Nanobody mutants against the S-Ena type endospore appendage

The target was the S-Ena type endospore appendage of Bacillales, possibly a single domain of it: MGCSKGCNNACCPTPEIFQEKICGNFNGGTAGIELMVWQAVPGDYFEGTFEIFNSASSSGSVTGDITAEMGETVVGPVPQGNSVANSVLEPSDFTISAPPNTSGKFCITLYKRVMP

The starting nanobody, numbered sequentially along the chain, was: QVQLVESGGGLVQAGGSLRLSCAASGRTIRDFTIGWFRQAPGKEREIVGAIFGRGGYTYYADSVRGRVTISRDYAQNTVYLQMNSLKPEDTAVYYCAAQEIQRLYDIEEGFNYGYWGQGTQVTVSS

Co-folded model of the target and the binder:
């Protein structure tokens, strides 16, 4: 006996969507830093939103680089005192490139499917 | 594992220019901060400059600031060091080195670079 009007969880289970949120800080220090702040096995996540918040006290702009199935996507350049976010499909890592005397924070919102 | 091979060294007159290449294989330069170091006879190895693997930031030591430019070509997986207004003091063996961007290490410190090329000689005559 098939399901009518499509499926529900009891007849044709649908995947559950888990959201994960990861936030942290970055600080370029005196020499600058490039830091991969998140990495996953390719395919683990079907979508993500990557935000950079650059402090108003920073000396300049900060960028992020998202590796995804379709290729690389840049977040920014993010001017001091501002925020930029990008959403991509199937992300696998995220890198913050912080020149000297820049600081701020980042937040990553990720989605994956889990079959019940 | 990344392998680095420098090229482009040679003899050049003071005031001249030279471009060194650091060809990487095995892994993409996007995964590394690439540094250029040099070692003159009887001296300790010192940083010349470095470039982020993903961002566009370049660092230059004070001794060469304004005379060198570091750039990269992702398609050829290669980093370049363009040196202008060369002086006899620039005579050294030049090395490229890589450190992975997954690690929280200082861009200036040579001991933080885990992969090194064999070096290329640059000689500046007066």
């Amino acid at each position: 006996m098939g399901c009518s009007k499509g499926c529900n969880n009891a007849c044709c289970p649908t995947p559950e969507i888990f959201q994960e949120k990861i936030c942290g800080n970055f600080n370029g220090g005196t020499a600058g830093i490039e830091l991969m702040v998140w990495q996953a096995v390719p395919g683990d996540y079907f979508e993500g939103t990557f935000e950079i918040f650059n402090s108003a006290s920073s000396s300049g702009s900060v960028t992020g680089d998202i590796t995804a199935e379709m290729g690389e996507t840049v977040v920014g350049p993010v001017p001091q005192g501002n925020s930029v976010a990008n959403s991509v499909l199937e992300p696998s890592d995220f890198t913050i490139s912080a020149p000297p005397n820049t600081s701020g924070k980042f937040c990553i919102t990720l989605y994956k499917r889990v079959m019940p | 594992q990344v392998q680095l091979v420098e090229s482009g060294g040679g003899l050049v007159q003071a005031g001249g220019s030279l471009r060194l290449s650091c060809a990487a294989s095995g892994r993409t330069i996007r995964d590394f901060t690439i540094g250029w170091f040099r070692q003159a006879p009887g001296k300790e190895r010192e940083i010349v400059g470095a470039i982020f693997g993903r961002g566009g930031y370049t660092y230059y030591a004070d001794s060469v600031r304004g005379r060198v430019t570091i750039s990269r070509d992702y398609a050829q997986n290669t980093v370049y060091l363009q040196m202008n207004s060369l002086k006899p003091e620039d005579t050294a063996v030049y090395y490229c080195a890589a450190q992975e961007i997954q690690r929280l290490y200082d861009i200036e410190e040579g001991f933080n670079y885990g992969y090194w090329g064999q070096g290329t000689q640059v000689t500046v005559s007066s």

All structures and binding effects described here were inferred by computation, and none was observed in an experiment.

Carrying Y105R, the binder was predicted to bind far more weakly than the parent sequence, which at this stage was the starting design. Y105, in CDR3, had made no steady contact with the target, yet with arginine there the binder could no longer be placed with confidence. The contacts did not explain this, though the ring may have helped to shape the loop.

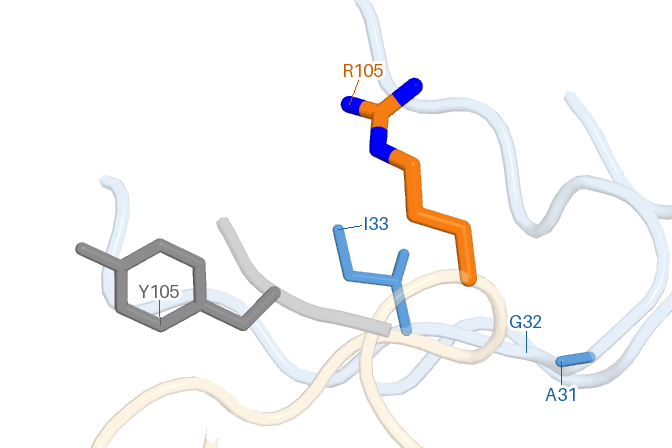
Y105R laid onto the parent's pose near target A31, G32 and I33, with the old side chain gray, the new one orange and target residues blue. Each close-up shows one of several predicted models, with close polar atoms joined by dashes; some don't hold up in repeat predictions, and the text doesn't count them.

With R30Q/Y57W/D106Y in place, the binder appeared in the model to fall far short of the parent sequence. In CDR1, R30 had formed salt bridges with target D65 and E72, whereas neutral glutamine offered only a hydrogen bond to E72. W57 lay against target P99 and P100 as tyrosine had, and Y106 made fuller contact with target A31. Binder R54 also lost its links to target D65 and T67. Weaker charge pairing was a plausible cause, but the mutations were not separated.

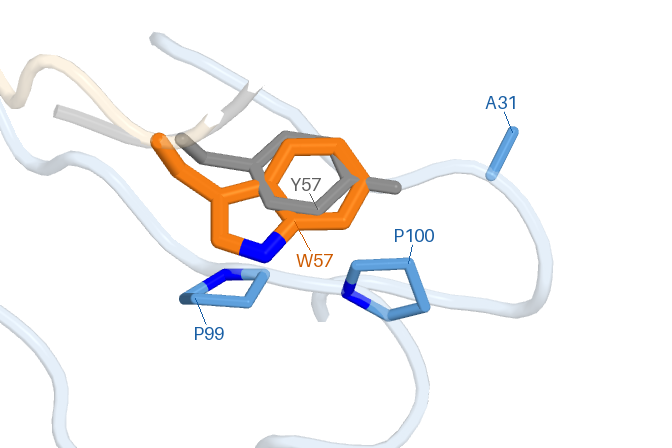
Y57W with target A31, P99 and P100.

Introducing R103L left predicted binding about the same. This CDR3 arginine had only grazed target L35, and leucine found no lasting contact. Binder R54 lost its hydrogen bond to target T67, and binder I107 and E108 left target A31, at little apparent cost. The mutation was not kept.

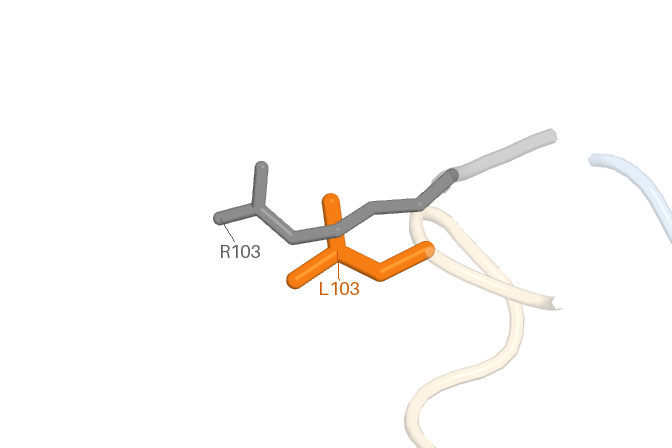
R103L, with no target residue close enough to be drawn.

G55S, in CDR2, was computed to give a probably better binder. Glycine had bonded to target E34 and S97 through its backbone alone. Serine kept the backbone bond to E34 and added side-chain hydrogen bonds to E34 and S97, so a small hydroxyl seemed well suited to this polar spot. Binder Y59 also came against target A31, while binder F52 lost contact with target S97 and A98, and binder R54 with target T67. This mutant became the parent sequence.

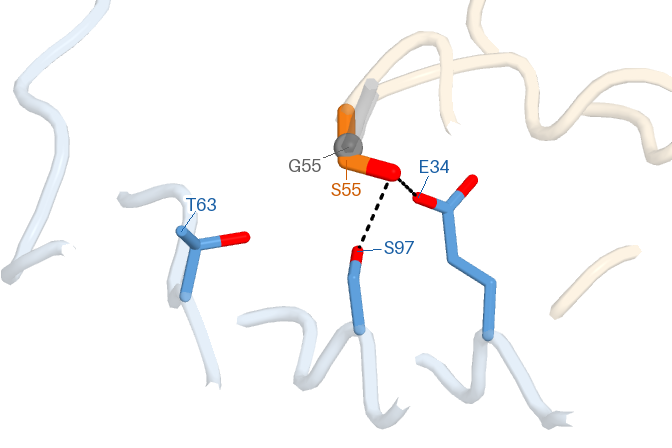
G55S with target E34, T63 and S97.

Judged against the new parent sequence, R54H/Y57W/R103F greatly diminished predicted binding. R54 had reached from CDR2 to form salt bridges with target D65 and D93. Histidine, shorter and mostly uncharged, stayed against target E34 and T95 but replaced those bridges with a hydrogen bond to D65. W57 still met the target prolines, F103 only brushed target L35, and binder S55 lost its bond to target S97. The missing charge was a likely contributor, though no mutant tested R54H alone.

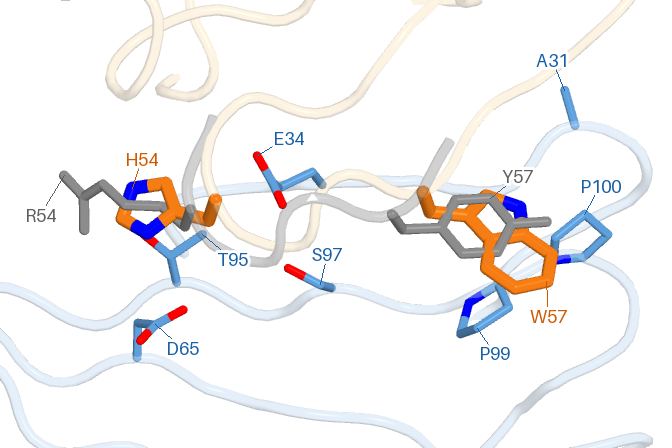
R54H and Y57W with target A31, E34, D65, T95, S97, P99 and P100.

The computed verdict on Q102R was essentially unchanged binding. Like the glutamine before it, this CDR3 arginine rested on target M36, and it added a hydrogen bond to target Q39. Elsewhere, the bonds from binder R30 to target T67 and from binder R54 to target T95 disappeared, perhaps offsetting the gain. The parent sequence stayed as it was.

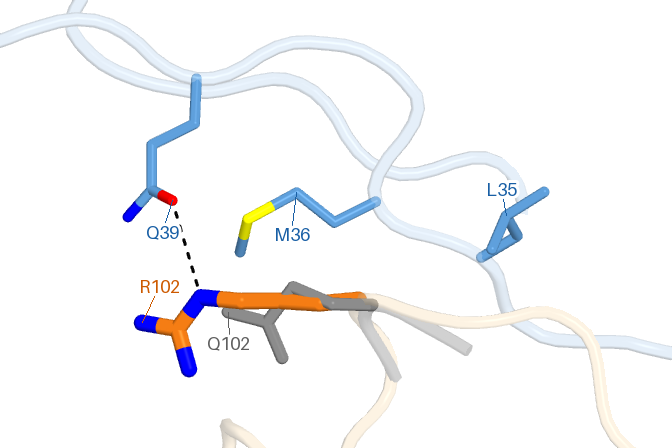
Q102R with target L35, M36 and Q39.

Carrying Y105R, this time alongside S55, the binder was again predicted to be severely impaired relative to the parent sequence. As before, the tyrosine had no steady target contact and the arginine mutant had no reliable pose. The added hydrogen bonds in CDR2 evidently could not compensate for whatever arginine disturbed.

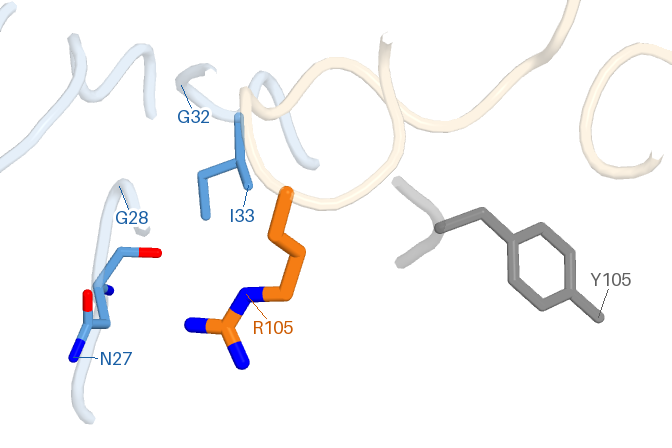
Y105R laid onto the parent's pose near target N27, G28, G32 and I33.

With I107P in place, the modelled binder fell far below the parent sequence. Proline touched target A31 just as isoleucine had, and the only contact lost was the hydrogen bond from binder R54 to target T95. That seemed too little to account for the drop. Proline restricts the backbone and removes its amide hydrogen, so it may have strained CDR3.

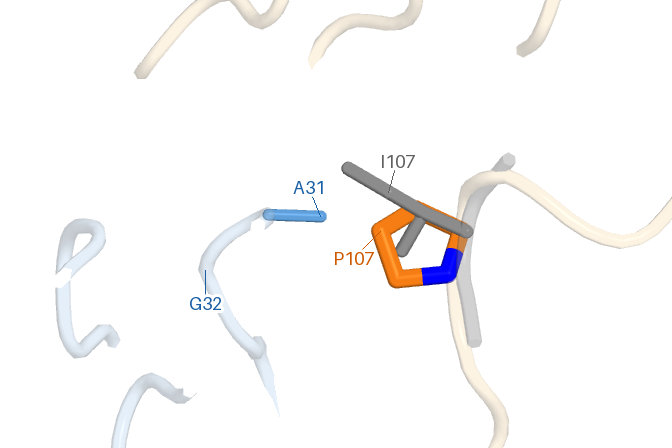
I107P with target A31 and G32.

Introducing I101W gave much looser predicted binding. In CDR3, I101 had nestled against target E34 and M36 and formed a backbone-to-backbone hydrogen bond with M36. Tryptophan touched target M36 and T95 but lost that bond and the E34 contact, and binder R30, R54 and E108 each gave up a contact too. The large ring probably kept the loop from lying close along the target strand.

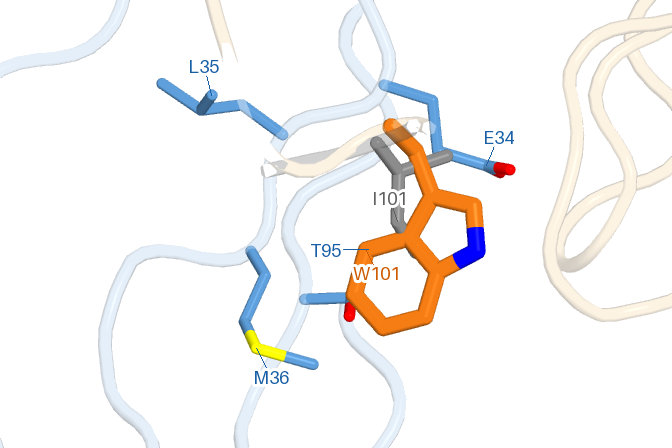
I101W with target E34, L35, M36 and T95.

E108R came out of the calculation as a probably better binder. Glutamate at this CDR3 position had simply leaned on target A31. Arginine kept that contact and added a hydrogen bond to target T30 in the same loop, while binder R54 regained its bond to target T67. A long hydrogen-bond donor seemed to suit the site, and the charge reversal may also have helped against an acidic target. The mutation joined G55S in the parent sequence.

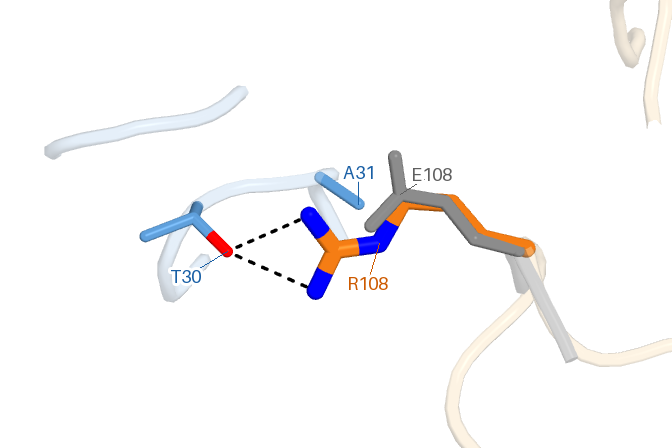
E108R with target T30 and A31.

Judged against that parent sequence, Y59D sharply reduced predicted binding. The CDR2 tyrosine had lain against target A31, and aspartate made no stable contact at all. A short, charged side chain was presumably a poor replacement for a ring covering a nonpolar alanine.

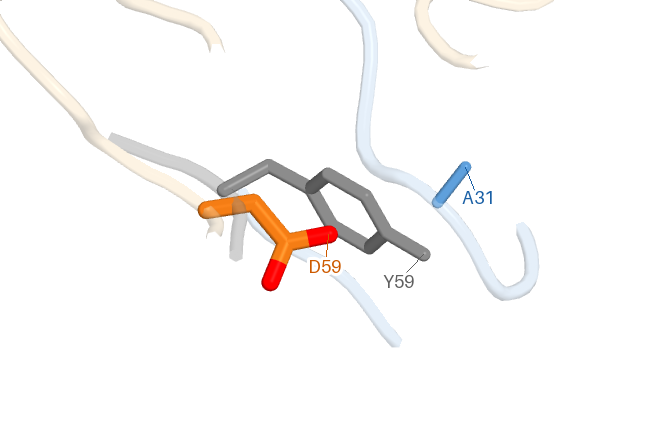
Y59D with target A31.

The computed verdict on E100D/Q102R/L104A, all in CDR3, was improved binding. Neither acid at position 100 held a steady target contact. R102 lay on target M36 as glutamine had, this time without a bond to target Q39, and A104 still met target I33 and L35 despite being smaller than leucine. Binder I101 gained contact with target T95, hinting that the loop had settled more snugly. Q102R had been neutral on an earlier parent, but no single mutation could be credited here. All three were carried forward.

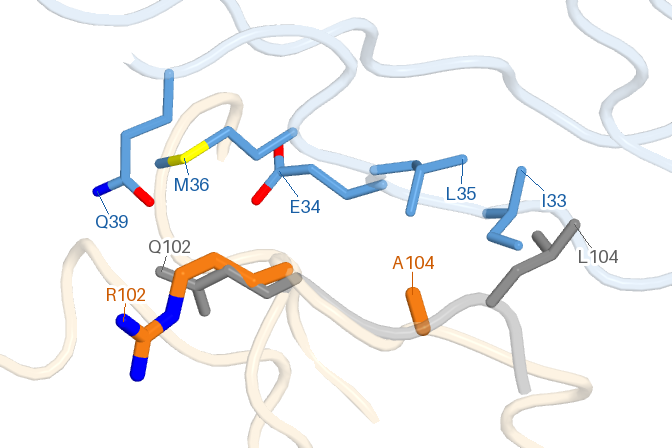
L104A and Q102R with target I33, E34, L35, M36 and Q39.

Carrying R102K, the binder was unchanged in predicted binding relative to the updated parent sequence. Lysine rested on target M36 just as arginine had. Glutamine had done so too, suggesting that the aliphatic stem of the side chain mattered more than its tip. R102 was retained.

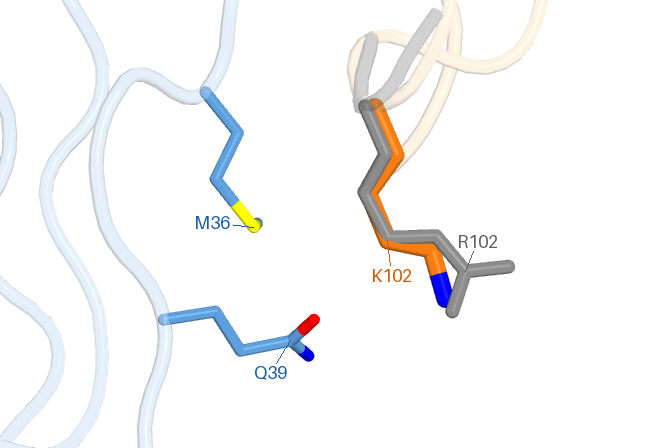
R102K with target M36 and Q39.

With I101V in place, the binder appeared in the model to match the parent sequence. Valine no longer reached target T95, but it preserved the contacts with target E34 and M36 and the backbone hydrogen bond to M36. Taken with the tryptophan result, this suggested that the site needed a compact side chain that let the backbones meet. I101 was retained.

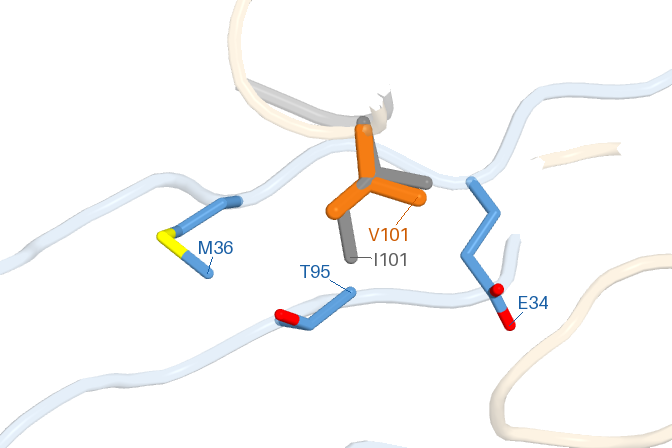
I101V with target E34, M36 and T95.

Introducing Y105H held predicted binding steady. In this parent sequence the tyrosine just skimmed target I33, and histidine did the same. Since arginine had been so disruptive, the position may have favored a flat, largely uncharged ring for reasons other than direct contact. Y105 was retained.

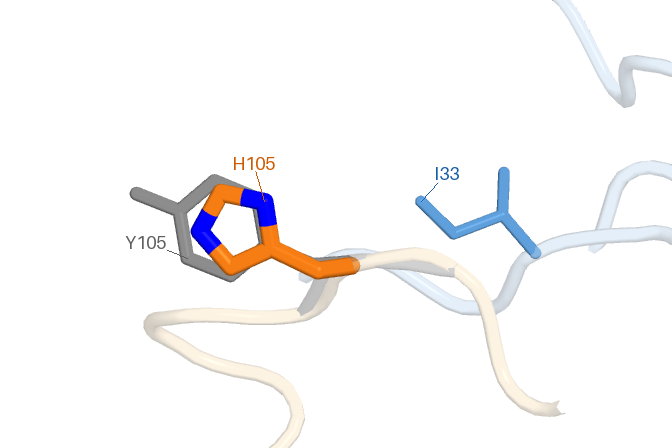
Y105H with target I33.

R108P was computed to give a probably worse binder. Proline remained against target A31 but could not supply the hydrogen bond to target T30, which glutamate had also lacked. New contacts from binder F52 to target S97 and from binder I107 to target G32 did not make up the difference. This supported a role for the T30 bond, although lost charge or a stiffer backbone could have contributed. R108 was retained.

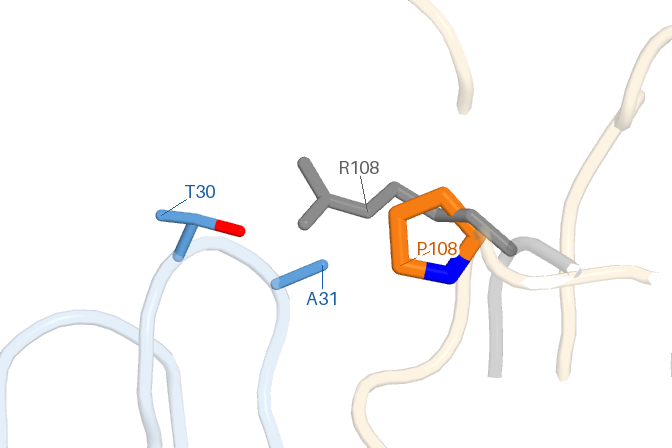
R108P with target T30 and A31.

Judged against the parent sequence, Y59F made no appreciable difference to predicted binding. Phenylalanine covered target A31 as tyrosine had. Together with the aspartate result, this implied that the ring was the useful part and the hydroxyl dispensable. Y59 was retained.

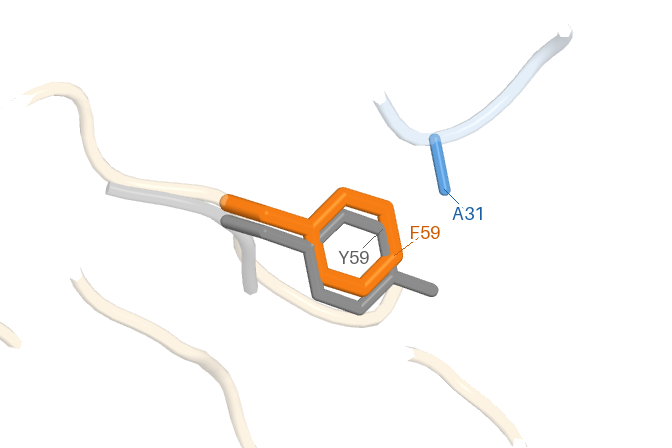
Y59F with target A31.

The best design overall carried G55S/E100D/Q102R/L104A/E108R. It had a confidently modelled interface and was predicted to bind far better than the starting nanobody. Its sequence was: QVQLVESGGGLVQAGGSLRLSCAASGRTIRDFTIGWFRQAPGKEREIVGAIFGRSGYTYYADSVRGRVTISRDYAQNTVYLQMNSLKPEDTAVYYCAAQDIRRAYDIREGFNYGYWGQGTQVTVSS

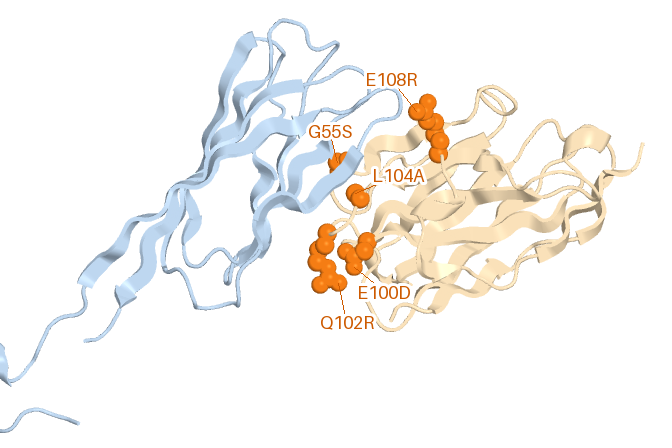
The final complex, with the target pale blue, the binder pale orange and side chains that differ from the start shown as orange spheres.

Overall, the predictions favored a binder that met the target's acidic residues with arginines, R30 facing target D65 and E72 and R54 facing target D65 and D93, although both were replaced only alongside other mutations. Target E34 anchored the CDR2 backbone at positions 53 to 55, where a serine at 55 added bonds to target E34 and S97. Aromatic binder residues covered the neighboring surface, with F52 on target G32 to E34, Y57 on target P99 and P100, and tyrosine or phenylalanine at 59 on target A31.

In CDR3, the predictions favored isoleucine or valine at 101, preserving the backbone bond to target M36, and a long side chain at 102 lying on that methionine. Alanine at 104 sufficed against target I33 and L35. They also favored a ring at 105, isoleucine at 107 against target A31, and arginine at 108 reaching target T30. The changes to avoid were tryptophan at 101, arginine at 105, aspartate at 59, proline at 107 or 108 and, less certainly, loss of the positive charge at 30 or 54.